Interviewer: The target is a protein-tyrosine-phosphatase from Alphaproteobacteria.

Target sequence: MRLLFVCTGNICRSPTAEAVVRRMATDAGVAHDLVLESAGTGDWHVGEAPDPRAVKAAKKRGYDLRGIRARQVRPADFEEFDVILAMTGGHMADLERMCPRGARAELRMMLAHAPKATHRDVPDPYYGDARGFETMLDLIEESARGLLADVARS

Starting binder sequence: GFRAVFERLEKMPKKEALAELIRYLRRELERLEREYAQGGGDRARLRRKVRIYEYHLGNLEKAQNHPDANDETIAILIDLVRKKLEKLYA

Predicted complex (target, then binder):
Amino acid sequence: MRLLFVCTGNICRSPTAEAVVRRMATDAGVAHDLVLESAGTGDWHVGEAPDPRAVKAAKKRGYDLRGIRARQVRPADFEEFDVILAMTGGHMADLERMCPRGARAELRMMLAHAPKATHRDVPDPYYGDARGFETMLDLIEESARGLLADVARS
Amino acid sequence: GFRAVFERLEKMPKKEALAELIRYLRRELERLEREYAQGGGDRARLRRKVRIYEYHLGNLEKAQNHPDANDETIAILIDLVRKKLEKLYA
Repeated sequence: MRLLFVCTGNICRSPTAEAVVRRMATDAGVAHDLVLESAGTGDWHVGEAPDPRAVKAAKKRGYDLRGIRARQVRPADFEEFDVILAMTGGHMADLERMCPRGARAELRMMLAHAPKATHRDVPDPYYGDARGFETMLDLIEESARGLLADVARS
Repeated sequence: GFRAVFERLEKMPKKEALAELIRYLRRELERLEREYAQGGGDRARLRRKVRIYEYHLGNLEKAQNHPDANDETIAILIDLVRKKLEKLYA
């Protein structure tokens, strides 16, 4: 199964989601059944490493963002991926606009896989302090557990 | 140009530096928009510059208005703008 995680810049939320799901899939022994990537709706950060604050917060929880480089969503992604996961309703709207009619990929909200979360969107931690990155990680972790449970049933 | 601006910003309190950078980028964006409207130069290159200034200005304004923005966040955002401008005018 091929999963693509999408936010705006591909330096905070979506690379964190990629790394969290990869680690949890590895721990569950199913990582080699998955292709996991992340991308941004914009091109602002293409080629850049993840935000150092996201790297720091994720590392404390055992997640490795090293080696992930920002890229933009491509038209081919809608044919190459089974599920494309939007971090927010705004990202979902952008993906719907970009998605060709009849494309293979299913578009989903990331937090649809987080049944306990009261949020619909993964909050953007970019403009605040370290607490925003902890909230981002909490929501992504709950979503990753739900996503992998769903994938295991299919 | 902008190199001297960033040298001054490094010597300022971070919130003050943020406000100064916002003012600088607004002035430069207005200049670029006038140049674009007058049909000068490579229009695709001018449009790319306008997009980049708009993006970073919007991010800085969000940080300026964010109740939890701290010096570390402001420093990272300022550094990203500096690096982007270095590539843009290289």

Designer: Every structure and binding effect we discuss is a computed prediction, not a measurement.

Interviewer: The first round is L80→H in the binder's helix 4, where leucine only grazes target E48 and Y126. Does predicted binding drop?

Designer: No, it climbs sharply, and this variant becomes the parent. Histidine packs against target H45 and Y126 and hydrogen-bonds to Y126, probably suiting this polar spot better than leucine. Binder K87 also gains a hydrogen bond to the target's V46 backbone, while binder K84 loses its salt bridge to target E48.

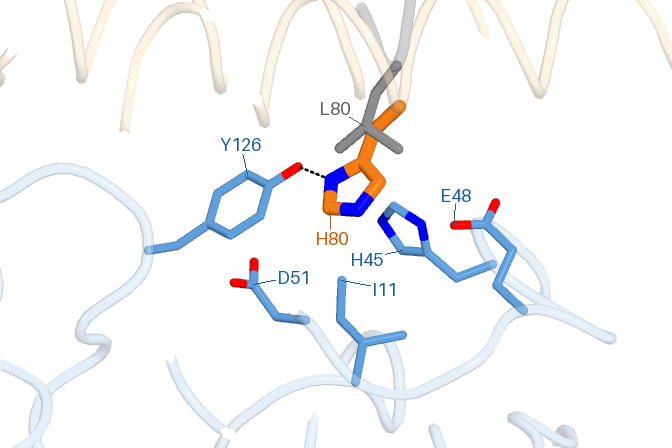
L80→H near target H45, E48 and Y126, with the old side chain gray, the new one orange and target residues blue. Dashes in these pictures mark polar contacts in a single prediction; some don't hold up in repeat predictions, and the text doesn't count them.

Interviewer: Binder T73, in helix 4, packs on target R53 and Y127 and hydrogen-bonds to R53 and the G128 backbone. What's T73→A likely to do to binding?

Designer: Likely diminish it greatly. Alanine hardly reaches those residues. Losing both the hydroxyl and the bulk probably explains it.

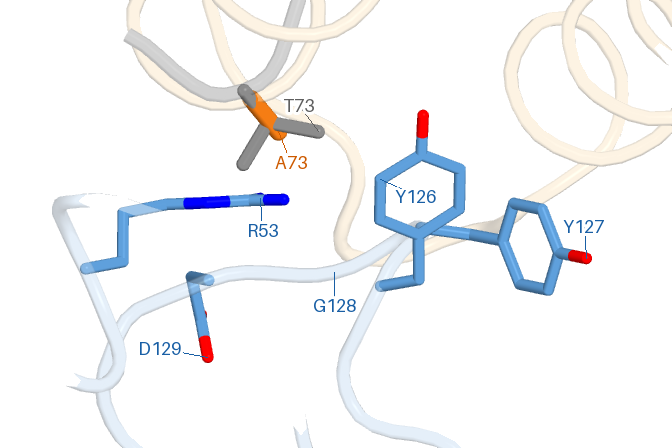
T73→A near target R53, Y127 and G128.

Interviewer: Now D68→P with A69→V, in the binder's loop. D68 packs on target D129, shares a backbone hydrogen bond with it and salt-bridges to target R131. A69 skims target Y127 and G128. Gain, loss, or wash?

Designer: A large predicted loss. Proline makes no lasting contact, valine only brushes Y127, and binder T73 loses its packing. Proline has neither a backbone NH nor a charge, which may matter, though valine could share the blame.

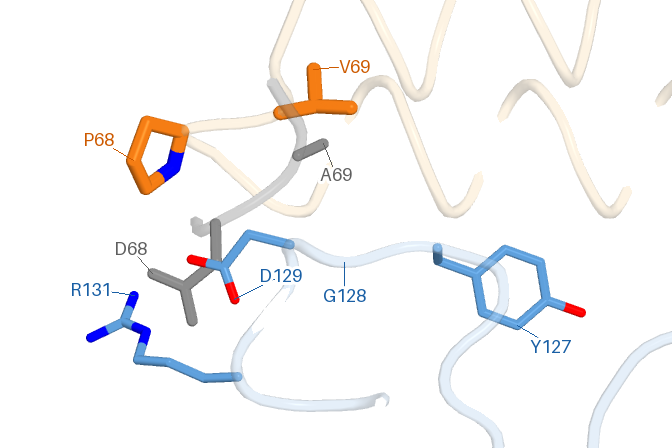
D68→P and A69→V near target Y127, D129 and R131.

Interviewer: Binder E72, in helix 4, rests against target R53. How does the E72→I variant compare with the parent?

Designer: It's predicted to bind more weakly. Isoleucine still packs on R53, but binder T73 no longer does. An acid presumably suits that positive neighbor better.

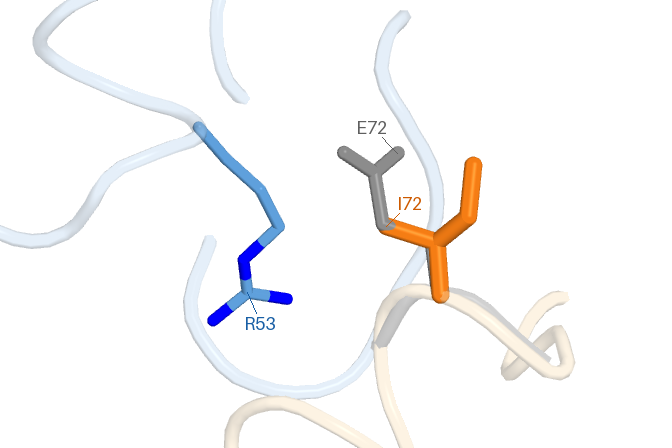
E72→I beside target R53.

Interviewer: Binder L77, also in helix 4, packs on target Y126. Would you keep L77→M or drop it?

Designer: Either way; predicted binding hardly shifts, so the parent stays. Methionine touches Y127 as well as Y126, but either hydrophobic side chain seems adequate.

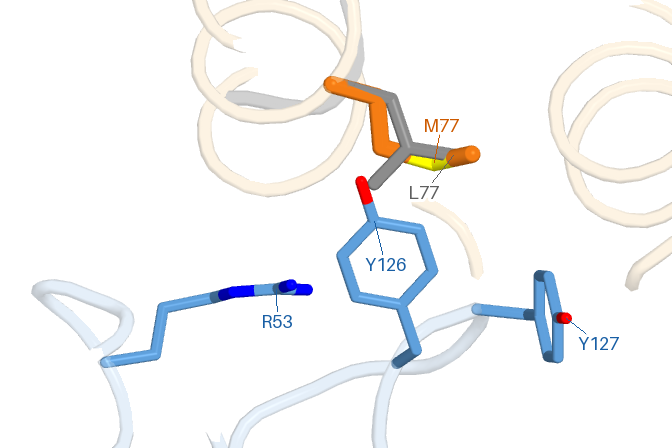
L77→M near target Y126 and Y127.

Interviewer: Next is H66→N with H80→Y. In the binder's loop, H66 lies against target Y127 and G128. H80 packs on target H45 and Y126, hydrogen-bonding to the latter. Does modelled binding fall?

Designer: Yes, steeply. Asparagine hydrogen-bonds to Y127's backbone but leaves G128. Tyrosine abandons Y126 and hydrogen-bonds to target H45, E48 and the W44 backbone. The new bonds apparently don't replace what's lost, though I can't apportion the damage.

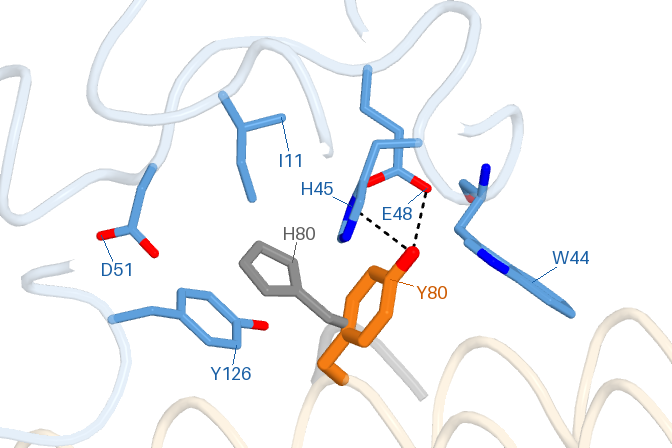
H80→Y near target W44, H45, E48 and Y126.

Interviewer: Take H66→N with K62→H instead. Helix 3's K62 packs on target Y127, as H66 does. What's the likely effect?

Designer: Binding is expected to weaken greatly. H62 still packs on Y127, while N66 hydrogen-bonds to its backbone without packing. Both asparagine variants fare badly, suggesting the ring at 66 matters, but neither isolates it.

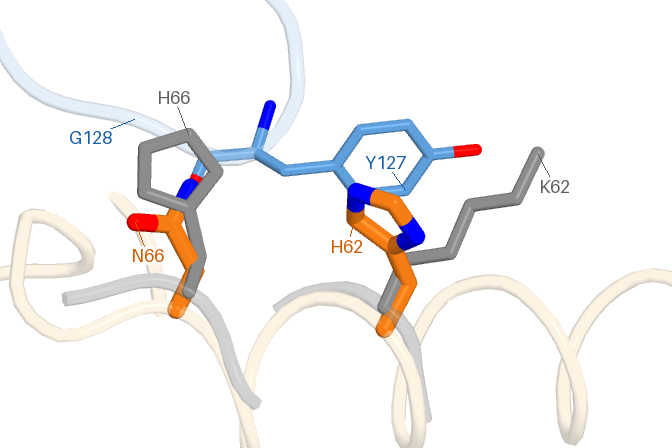
H66→N and K62→H near target Y127 and G128.

Interviewer: H66→S and D68→Y change the binder loop where it meets target Y127, G128, D129 and R131. Gain, loss, or wash?

Designer: A predicted loss. Serine scarcely reaches Y127. Tyrosine packs on G128 and retains the backbone bond to D129, but the R131 salt bridge goes. That surviving bond may be why this costs less than the proline variant.

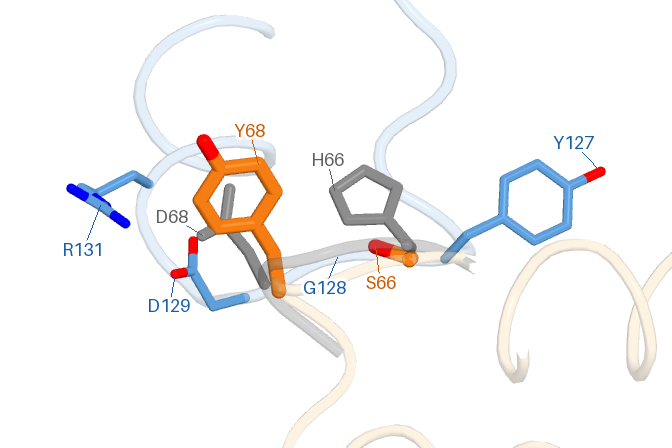
D68→Y and H66→S near target Y127, G128, D129 and R131.

Interviewer: Now I52→L with H80→F. Helix 3's I52 packs on target W44, and H80 sits against target H45 and Y126. How does this compare with the parent?

Designer: Its modelled binding is weaker. Leucine still meets W44. Phenylalanine packs on target H45 and E48 but loses Y126, as does binder N59. A ring alone may not suffice at 80, although leucine could contribute.

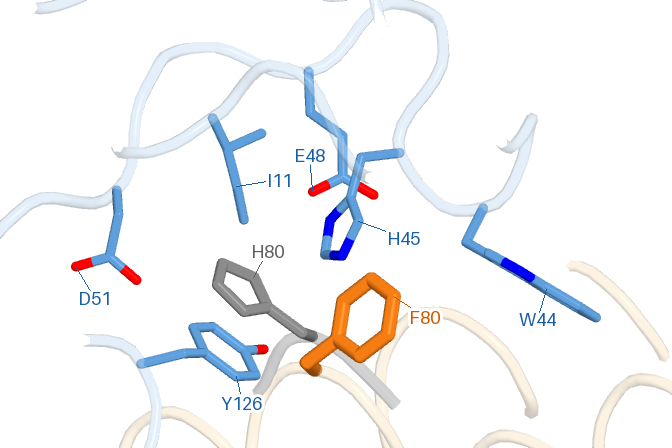
H80→F near target H45, E48 and Y126.

Interviewer: Consider H66→S with T73→S. Both original residues pack on target Y127, and T73 hydrogen-bonds to target R53 and G128. Keep or drop?

Designer: Drop it; predicted binding suffers badly. S73 preserves those hydrogen bonds and S66 bonds to Y127's backbone, but both lose their packing. That suggests hydrogen bonds alone aren't enough here.

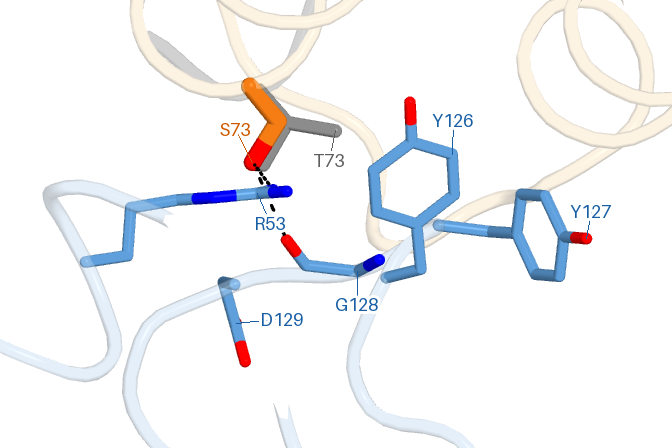
T73→S near target R53, Y127 and G128.

Interviewer: H80→M on its own replaces the histidine contacting target H45 and Y126. Does computed binding decline?

Designer: Yes, by a lot. Methionine packs on Y126, but the hydrogen bond and the H45 contact vanish. Leucine, tyrosine, phenylalanine and methionine all miss that bond to Y126, so I infer it's part of histidine's advantage.

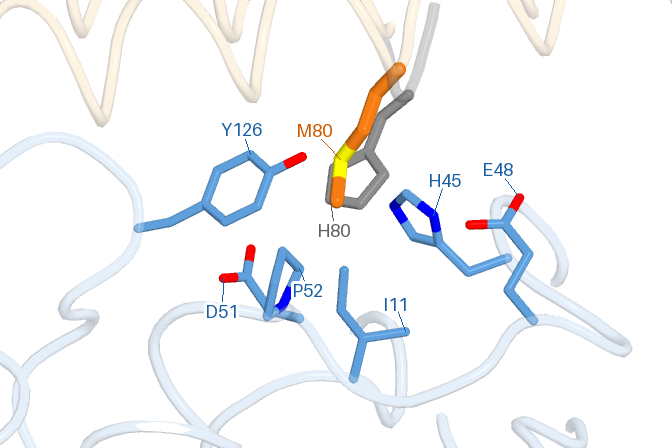
H80→M near target H45 and Y126.

Interviewer: Then N70→D with I76→V. The binder loop's N70 grazes target D129, and helix 4's I76 packs on target P52 and R53. What's that likely to do?

Designer: Likely enhance binding, and this becomes the parent. Aspartate packs on D129, while the smaller valine retains both contacts. The fit may be easier, but the contacts don't really explain the gain, especially with two acids adjacent. Neither substitution can take the credit alone.

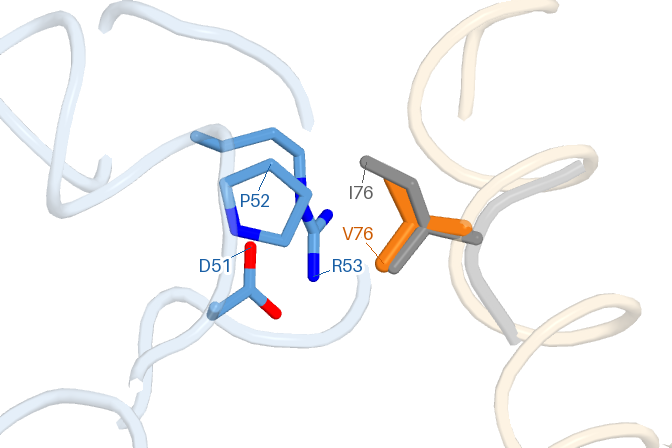
I76→V near target P52 and R53.

Interviewer: Binder K87, in helix 4, hydrogen-bonds to the target's V46 backbone. Is K87→R a gain, loss, or wash?

Designer: A predicted wash, so lysine stays. Arginine only brushes V46, suggesting the bond contributes little.

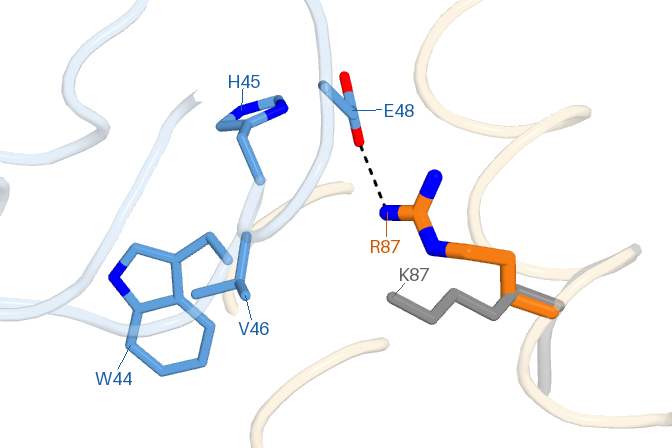
K87→R near target V46.

Interviewer: Combine K87→R with I52→N. In this parent, K87 has that V46 bond and I52 just skims target W44. How does it compare?

Designer: It's expected to bind less tightly. Asparagine packs on W44 and arginine grazes target E48. Binder H80 switches its hydrogen bond from target Y126 to E48, and binder Y55 stops packing on target H45. Since K87→R alone changes little, I suspect the asparagine.

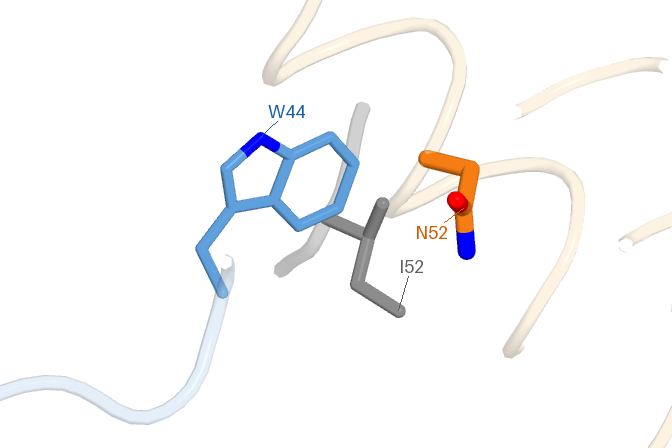
I52→N beside target W44.

Interviewer: And I52→N alone, replacing that light touch on target W44? Would you keep it?

Designer: No; predicted binding suffers. Asparagine again packs on W44, but binder Y55 loses its packing and hydrogen bond with target H45, and binder N59 leaves target Y126. Isoleucine may help by positioning its neighbors.

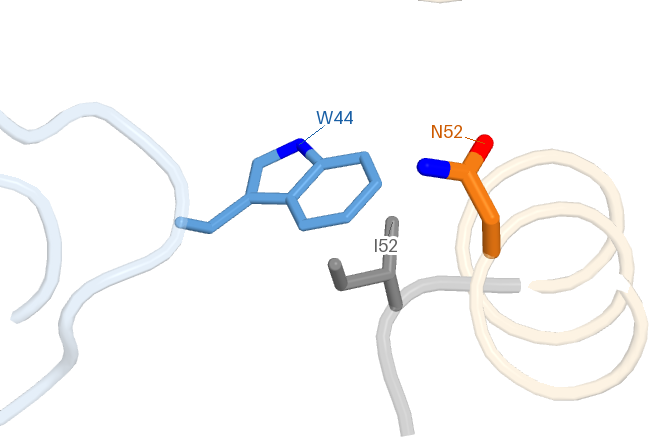
I52→N on its own beside target W44.

Interviewer: Next, R48→E with H66→F. Helix 3's R48 has no stable target contact, and H66 packs on target Y127 and G128. Does modelled binding drop?

Designer: Yes, it drops. Phenylalanine preserves that packing, but the glutamate lands near target D43, and binder Y55 stops packing on target H45. Charge repulsion is plausible, though phenylalanine isn't cleared.

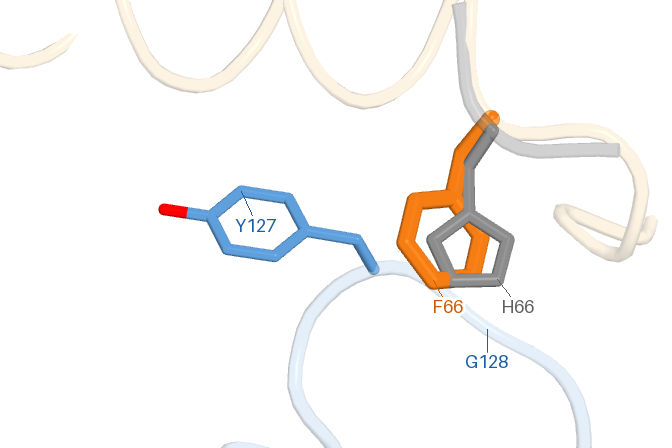
H66→F near target Y127 and G128.

Interviewer: Binder A63, in helix 3, lightly touches target Y127. What's A63→M likely to do?

Designer: Likely weaken binding severely. No reliable bound arrangement emerges, so I can't describe new contacts. Methionine may simply be too large for the space beside Y127.

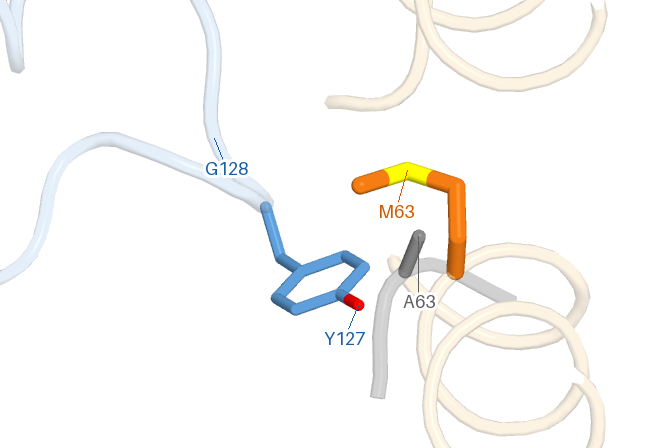
A63→M near target Y127 and G128.

Interviewer: Binder H56, also in helix 3, grazes target H45. Is H56→R a gain, loss, or wash?

Designer: A wash in the predictions, and the parent stays. Arginine hydrogen-bonds to target H45 and the W44 backbone, while binder Y55 and K84 lose their respective bonds to those same partners. It looks like an even exchange.

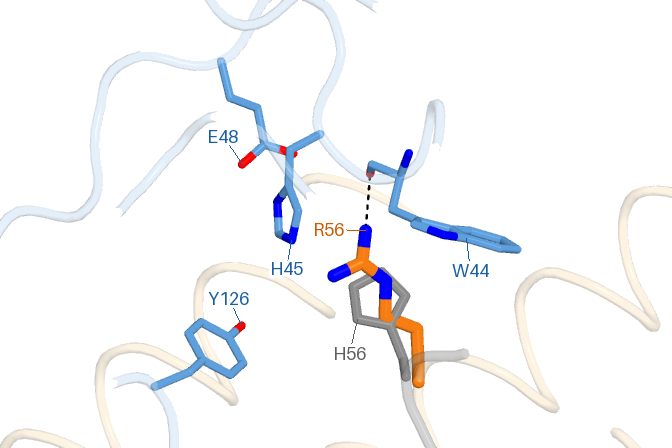
H56→R near target W44 and H45.

Interviewer: Which design comes out best overall?

Designer: The one carrying L80→H, N70→D and I76→V. It has a confidently modelled interface and is predicted to bind far better than the starting design.

Final binder sequence: GFRAVFERLEKMPKKEALAELIRYLRRELERLEREYAQGGGDRARLRRKVRIYEYHLGNLEKAQNHPDADDETIAVLIDHVRKKLEKLYA

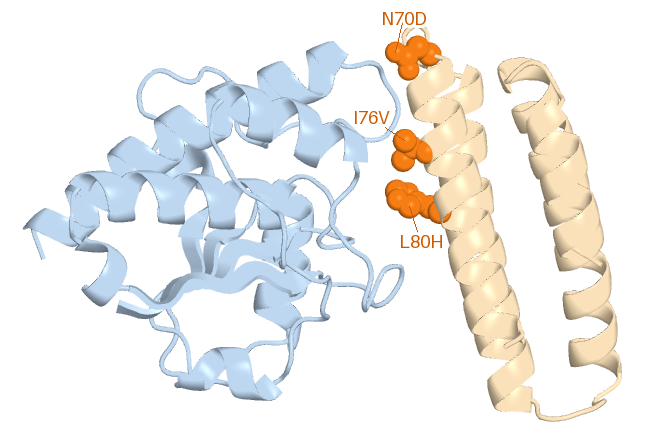
The final complex, with the target pale blue, the binder pale orange and side chains that differ from the start shown as orange spheres.

Interviewer: So what does this target want from a binder?

Designer: The predictions favor a close fit along the target's Y126 to D129 loop. On the binder, that means histidine at 80, reaching target H45 and Y126, and threonine at 73, combining packing with hydrogen bonds to target R53 and G128. They also favor a small residue at 63, leucine or methionine at 77, and probably H66 and D68, though those two only change alongside other substitutions.

Around that core, they favor binder E72 near target R53 and K56, the D70 and V76 pair, and I52, with binder R51 and Y55 meeting the target's D43 to H45 stretch. Positions 56 and 87 tolerate arginine. Avoid bulk at 63, a purely hydrophobic residue at 80, trading packing for hydrogen bonds at 66 and 73, and possibly proline at 68 or an acid near target D43.